Mutating a minibinder against a Ferroplasma effector binding domain

The starting design was a 94-residue minibinder, modelled against an integron-associated effector binding protein domain-containing protein from Ferroplasma sp. Type II.

Target sequence: MRYLIDTDVKLIGLKSPDGPVSAGKTFDNLERKLLSLKGRKFYGLSKLEGDNLTYFACVKVQEEDASKLGLQEIVLPKGEYEREVIVDWEEHIDQISEQFEKMESKNIVDPQRFFVEYYRSRKELILMVPIK

Starting design: RLSRSIRFNRRLRELFARSLSLDDFDALARAMLALESGVTTYELPAGTLTVRRDPARNKIIVEFTVDGETQTRTFTRAWLQRTLGTIRDEMRRQ

Predicted structure:
């Protein structure tokens, strides 16, 4: 369904050295650098650059200074997205890539913005594809 | 009813999970994604895996046999990266 992000979302995070393949390791590394995991909202951001997917493991900023934690600042831009939800996502991890494929095939994707994995809760994973 | 792509990915994950540690998976995934042309076949404990790269196109053909059943699927490189990442995450959680 169409979804409007009306304000840029400020994130801090780490670039995954092997793109999506090393995403899990990168989220682990991110967690070790945070002062607390309580109340943190995690994001996976990917963007096609050439034939390679660049990936960032991120968390929504709270009161931190990214440089003090050895993390980089990343902005999830405002704009229109197609949004879908995977309920009980840990039991349906194999659906993530297929769902992104379906969303990508139905839309004119904005290549300037990120594909989004928003881990809203232990039960809900929100997928967003940037659209024009 | 599961889509053909979900069934492909689940069977591919089964081949990897029965054959590889996560560290060995990471090495194999890097090799699969690094293929720029030609064909590479991997003989794994639970079956065979063949990766073919079309040098003229952004297409990678993945074919594998597990329990006597052969499946084939074509990916873009980015799509294969996403799929392998998802499979790795599943393997880690099990």
């Amino acid at each position: 369904m169409r979804y409007l992000i009306d304000t840029d979302v400020k994130l801090i995070g780490l670039k995954s050295p092997d793109g999506p393949v090393s995403a899990g390791k990168t989220f682990d590394n991110l967690e070790r650098k945070l002062l607390s995991l309580k109340g943190r909202k995690f994001y996976g951001l990917s963007k096609l650059e050439g034939d390679n997917l660049t990936y960032f493991a991120c968390v929504k900023v709270q009161e931190e200074d990214a440089s003090k934690l050895g993390l980089q600042e990343i902005v999830l831009p405002k704009g229109e997205y197609e949004r879908e939800v995977i309920v009980d996502w840990e039991e349906h991890i194999d659906q993530i890539s297929e769902q992104f494929e379906k969303m990508e095939s139905k839309n004119i994707v904005d290549p300037q913005r990120f594909f989004v994995e928003y881990y809203r809760s232990r039960k809900e994973l929100i997928l967003m594809v940037p659209i024009k | 009813r599961l889509s053909r792509s979900i069934r492909f990915n689940r069977r591919l994950r089964e081949l990897f999970a029965r054959s590889l540690s996560l560290d060995d998976f990471d090495a194999l995934a890097r090799a699969m994604l690094a293929l720029e042309s030609g064909v590479t076949t991997y003989e794994l404990p639970a079956g065979t895996l063949t990766v073919r790269r079309d040098p003229a196109r952004n297409k990678i053909i993945v074919e594998f046999t597990v329990d006597g059943e052969t499946q084939t699927r074509t990916f873009t490189r980015a799509w294969l990266q996403r799929t392998l990442g998802t499979i790795r995450d599943e393997m880690r959680r099990q």

The binder's third helix lay across target P20, L53 and a helical stretch from W89 to E101. Its first helix met target D94 and E98, while its second helix and two strands formed salt bridges with other charged residues. All structures and binding changes described here were computed, not observed in experiments. Each trial was compared with the parent sequence, meaning the best design up to that point.

Trial 1. T86D replaced a threonine in the binder's third helix that rested against target I93 and D94. The mutation was predicted to improve binding and entered the parent sequence. The aspartate packed against target S97 and hydrogen-bonded to both its side chain and its backbone. A short carboxylate is a good hydrogen-bond acceptor, and these bonds probably outweighed any repulsion from the acidic surroundings.

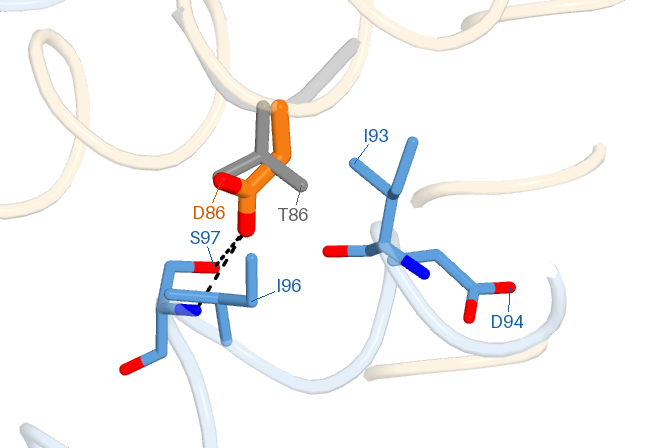
T86D beside target I93, D94, I96 and S97, with the old side chain gray, the new one orange and target residues blue. These views use one predicted model apiece and draw its polar contacts as dashes; the discussion ignores those that don't recur across predictions.

Trial 2. R10E reversed a charge in the binder's first helix, where arginine lay against target D94 and formed a salt bridge with it. The variant ranked far lower. The glutamate found no lasting partner, and binder S3 lost its hydrogen bond to target E98. Turning attraction into repulsion probably cost more than a new salt bridge between binder R82 and target E117 could repay.

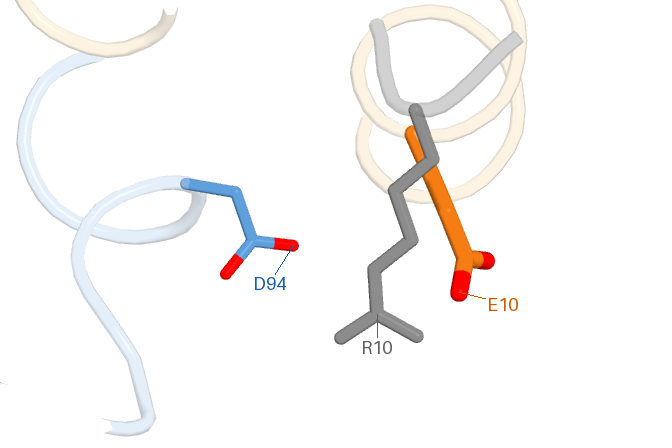
R10E with target D94.

Trial 3. D89G removed a third-helix side chain that leaned on target I93. Predicted binding was essentially unchanged, and the parent sequence was kept. Glycine only grazed I93, and the salt bridge from binder R73 to target E101 disappeared, while binder D86 and E90 gained contacts nearby. The aspartate appeared dispensable, perhaps because these shifts balanced out.

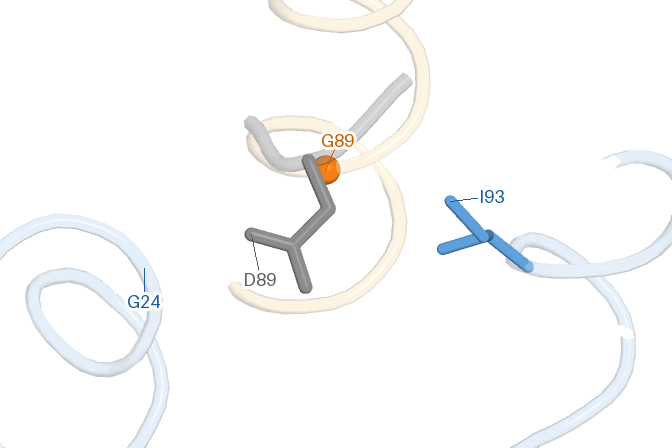
D89G with target G24 and I93.

Trial 4. F25L altered a phenylalanine in the binder's second helix that only brushed target V21. This was computed to be strongly unfavorable. Leucine made no persistent contact, and binder S3 and S5 both lost their hydrogen bonds to target E98. So slight an original contact hardly explained the drop; the ring may instead have supported the binder's own packing.

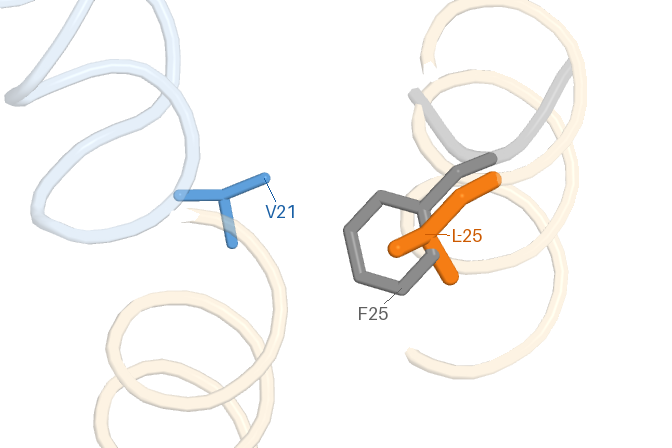
F25L with target V21.

Trial 5. D26E+D89S lengthened the second-helix acid paired with target K25 and put serine at the position touching target I93. The pair ranked lower than the parent sequence. E26 kept the salt bridge and also packed against K25, S89 still met I93, and binder R88 lost its packing on K25. The longer acid may have displaced R88, but neither mutation was tried alone.

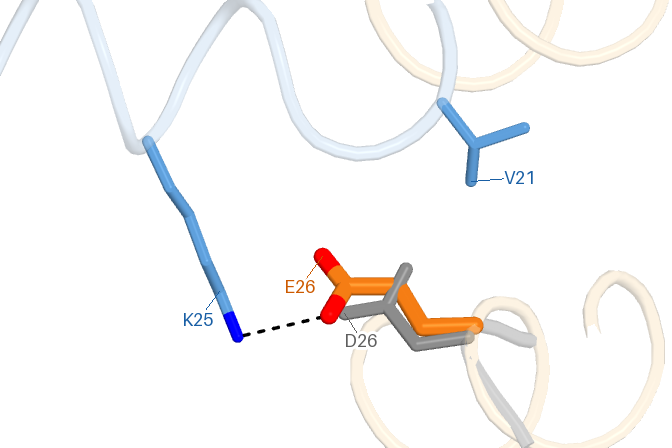
D26E with target V21 and K25.

Trial 6. F25Y+D89P added a hydroxyl to the binder ring near target V21 and put proline in place of the aspartate against target I93. Together they were predicted to impair binding severely, and no reliable bound arrangement emerged. Proline tends to disrupt a helix, which could explain why it differed from glycine here. However, leucine had already fared poorly at position 25, so either mutation could have been responsible.

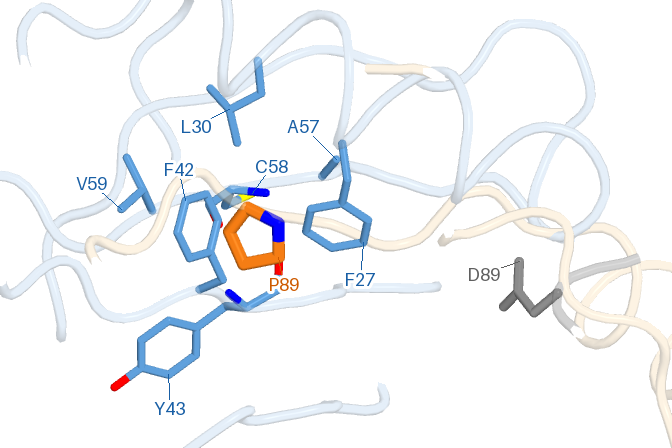
D89P, with the variant overlaid on the parent's pose and target F27, L30, F42, Y43, A57, C58 and V59 drawn.

Trial 7. I6L+W79Q changed a first-helix isoleucine touching target E98 and a third-helix tryptophan lying across target S97, F100 and E101. This combination ranked higher and became the parent sequence, with T86D retained. L6 now packed against target D94, Q79 kept only the E101 contact, and binder D86 gained packing on D94. Leucine suits helices well, and a smaller, polar glutamine may have fitted better beside charged E101, but their contributions could not be separated.

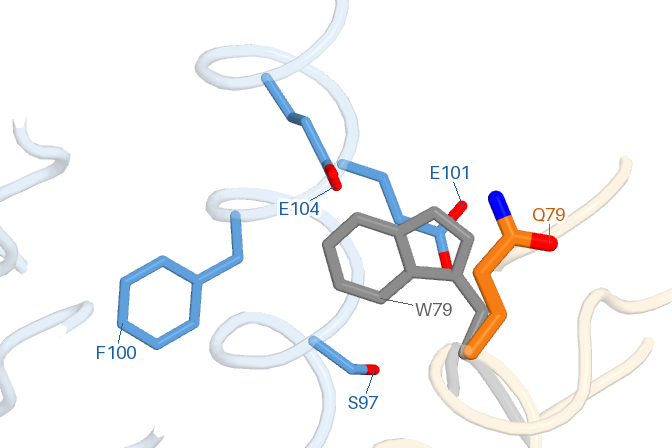
W79Q with target S97, F100, E101 and E104.

Trial 8. R53Q+E90D neutralized the strand arginine paired with target D51 and shortened a third-helix glutamate that lay against target I93 and close to the like-charged D94. The result was computed to be highly unfavorable, and the binder could not be placed with confidence. Losing positive charge near D51 or losing reach toward I93 might each have contributed.

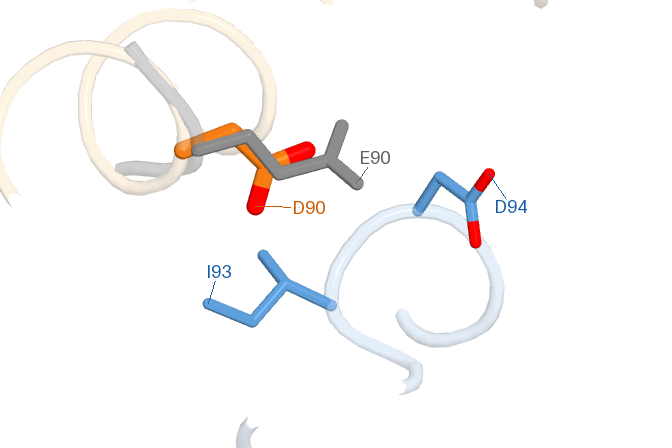
E90D with target I93 and D94, the variant overlaid on the parent's pose.

Trial 9. E90D+R92E shortened the same binder glutamate beside target I93 and D94, and reversed the charge of the third-helix arginine paired with target D28. The design ranked much lower, and its bound position was uncertain. An acid facing D28 would be expected to repel it. Although E90D was common to this trial and the previous one, it was never isolated, so its role remained open.

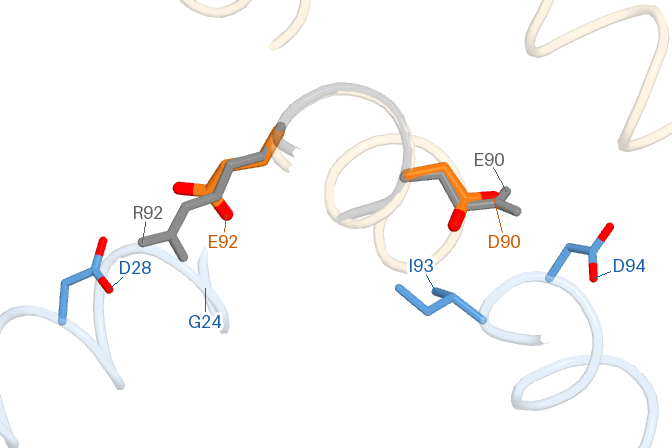
E90D+R92E with target G24, D28, I93 and D94, the variant overlaid on the parent's pose.

Trial 10. L6D put an acid in place of the first-helix leucine resting on target D94. It was predicted to impair binding greatly, and no dependable complex was obtained. The likely reason was that it exchanged nonpolar packing for a negative charge near target D94 and E98.

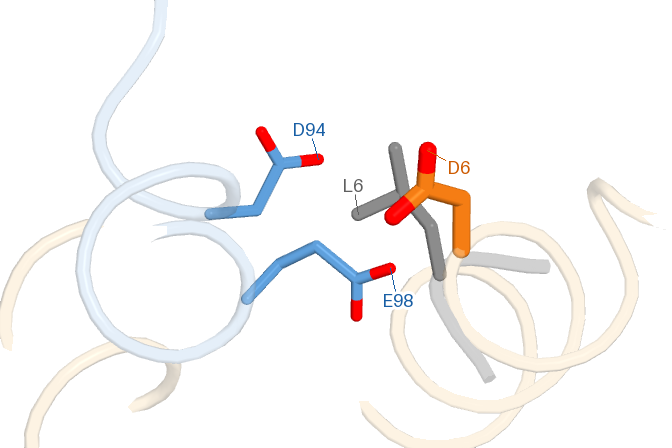
L6D with target D94 and E98, the variant overlaid on the parent's pose.

Trial 11. R82D replaced a third-helix arginine that hydrogen-bonded to target S46 and packed against L53, S97, F100 and F115. The variant ranked far below the parent sequence and had no trustworthy binding pose. Arginine can lay its long chain along nonpolar residues while donating hydrogen bonds at its tip. Aspartate presumably could do neither, and it brought negative charge toward target E117.

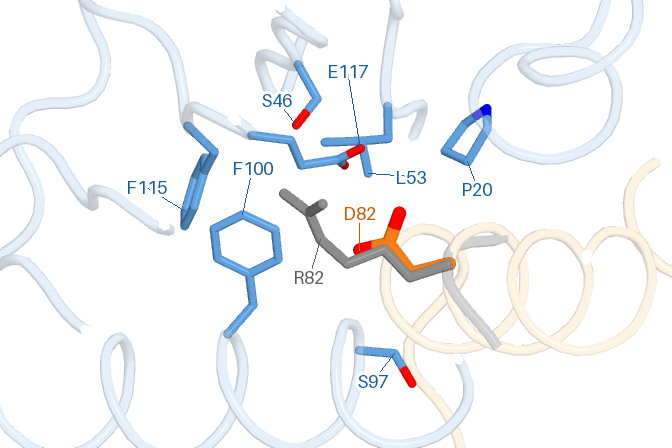
R82D with target S46, L53, S97, F100, F115 and E117, the variant overlaid on the parent's pose.

Trial 12. R30Y exchanged the second-helix arginine that formed a salt bridge with target D18 for an aromatic residue. The exchange was computed to be very unfavorable, leaving the binder's placement unresolved. Tyrosine lacks both the charge and the flexibility of arginine, and either may have mattered beside this acidic loop.

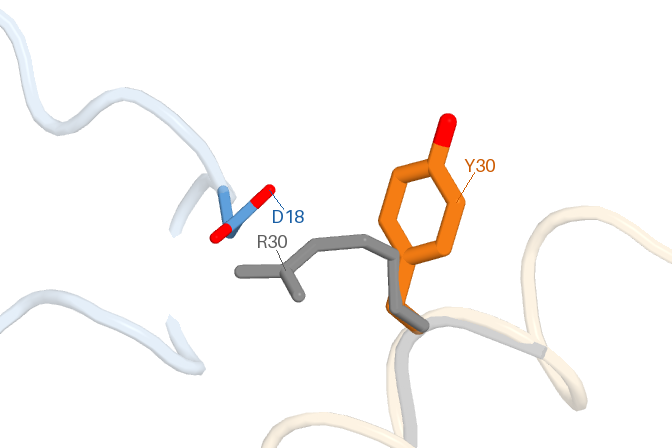
R30Y with target D18, the variant overlaid on the parent's pose.

Trial 13. R53Y made the same substitution in the binder's second strand, at the arginine paired with target D51. This design ranked much lower, with no convincing docked arrangement. A neutral, rigid ring was probably a poor replacement for a flexible, positive side chain near D51.

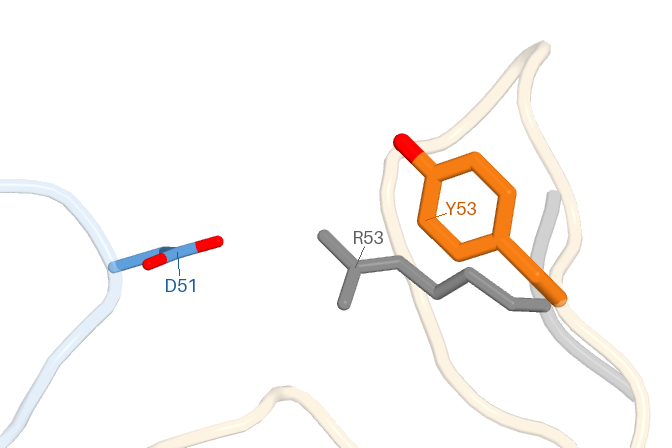
R53Y with target D51, the variant overlaid on the parent's pose.

Trial 14. Q81Y enlarged a third-helix glutamine that packed against target P20 and L53 and hydrogen-bonded to N52 and the L53 backbone. The mutation was predicted to impair binding sharply. Tyrosine spread across target D18, G19, P20, V21 and L53 but made neither hydrogen bond. Binder R77 also lost its bond to N52, and binder R53 its salt bridge. Broader contact apparently could not replace the amide's well-placed hydrogen bonds.

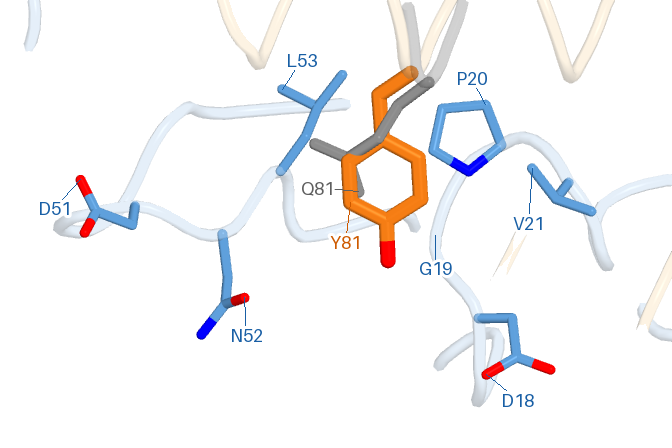
Q81Y with target D18, G19, P20, V21, D51, N52 and L53.

Trial 15. R53K substituted lysine for the binder arginine paired with target D51. It ranked about level with the parent sequence, which stayed in place. Lysine held no steady contact with the target, so the salt bridge itself seemed unnecessary. Set beside the glutamine and tyrosine variants, this suggested that positive charge in the area mattered more than a fixed pairing.

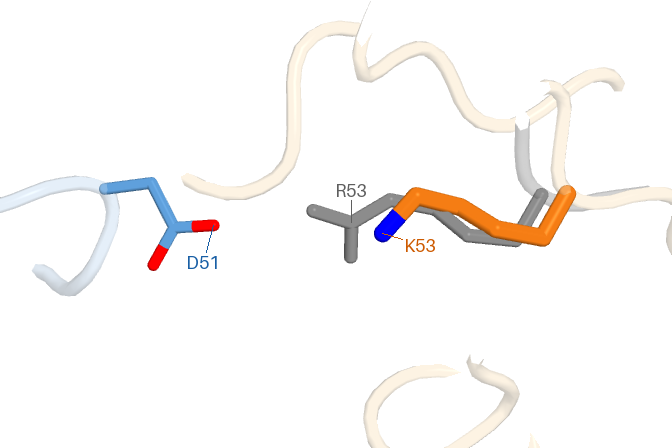
R53K with target D51.

Trial 16. L6M replaced the binder leucine against target D94 with a more flexible side chain. The change was computed to be roughly neutral and was not carried forward. Methionine packed against target Q95 and E98 instead. Since isoleucine, leucine and methionine were all accommodated and aspartate was not, nonpolar character seemed more important than exact shape.

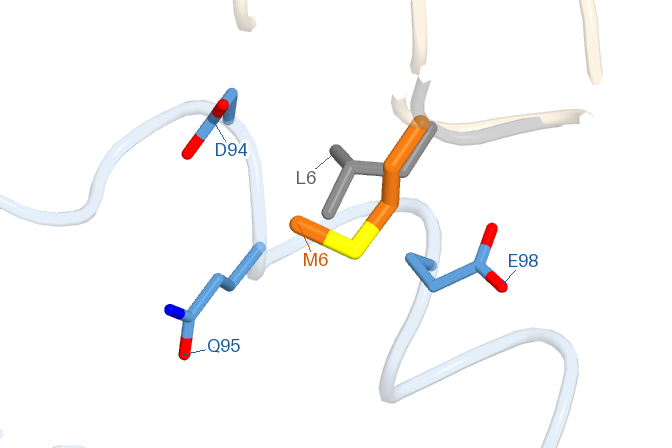
L6M with target D94, Q95 and E98.

Trial 17. R93Q changed a third-helix arginine that lay along target W89, E90 and I93 and formed a salt bridge with that E90. The variant ranked far lower, and no reliable pose was found. The shorter, neutral glutamine could not form the salt bridge and probably covered less of the tryptophan and isoleucine.

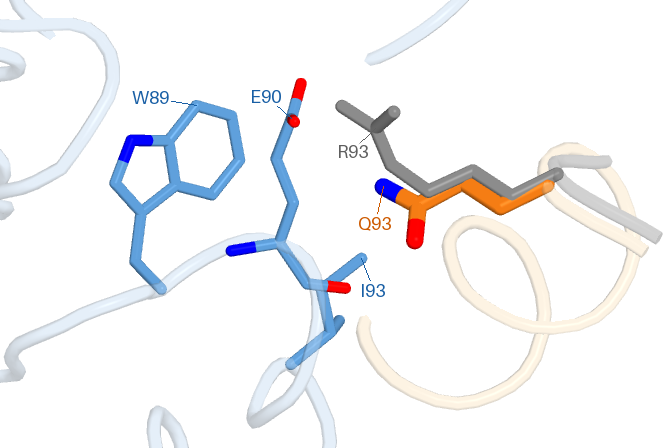
R93Q with target W89, E90 and I93, the variant overlaid on the parent's pose.

Trial 18. D86E+R93D lengthened the binder aspartate hydrogen-bonded to target S97 and put an acid in place of the arginine against target W89, E90 and I93. The pair was predicted to impair binding severely, and the complex could not be modelled with confidence. Given the result for R93Q, losing that arginine may have been enough, leaving the effect of D86E unknown.

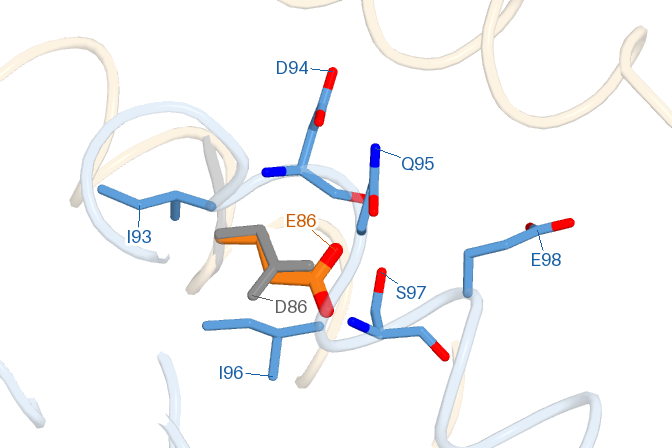
D86E with target I93, D94, Q95, I96, S97 and E98, the variant overlaid on the parent's pose.

The best design overall came from trial 7 and carried I6L+W79Q+T86D. It ranked higher than the starting design, and its interface was predicted with confidence.

Final design: RLSRSLRFNRRLRELFARSLSLDDFDALARAMLALESGVTTYELPAGTLTVRRDPARNKIIVEFTVDGETQTRTFTRAQLQRTLGDIRDEMRRQ

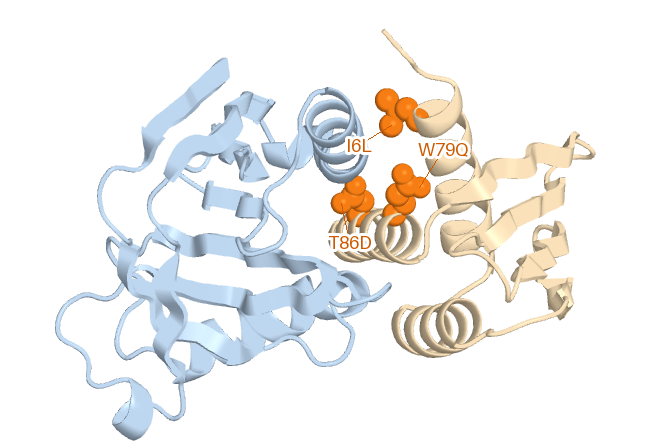
The whole final complex, with the target pale blue, the binder pale orange and the side chains that differ from the start as orange spheres.

Against this target, the predictions favored an interface carried by the binder's third helix. It used glutamine at 81 to hydrogen-bond to target N52 and L53, arginine at 82 to reach target S46 and F100, aspartate at 86 for target S97, and arginine at 93 beside target W89 and E90. Around that helix, they favored positive side chains at binder positions 10, 30 and 53, near target D94, D18 and D51, along with a nonpolar residue at 6 and phenylalanine at 25. Support for glutamine at 79, aspartate at 26, glutamate at 90 and arginine at 92 came only from paired mutations, while position 89 tolerated glycine. The changes they disfavored were acids at 6, 10 or 82, tyrosine at 30, 53 or 81, and removal of the arginine at 93.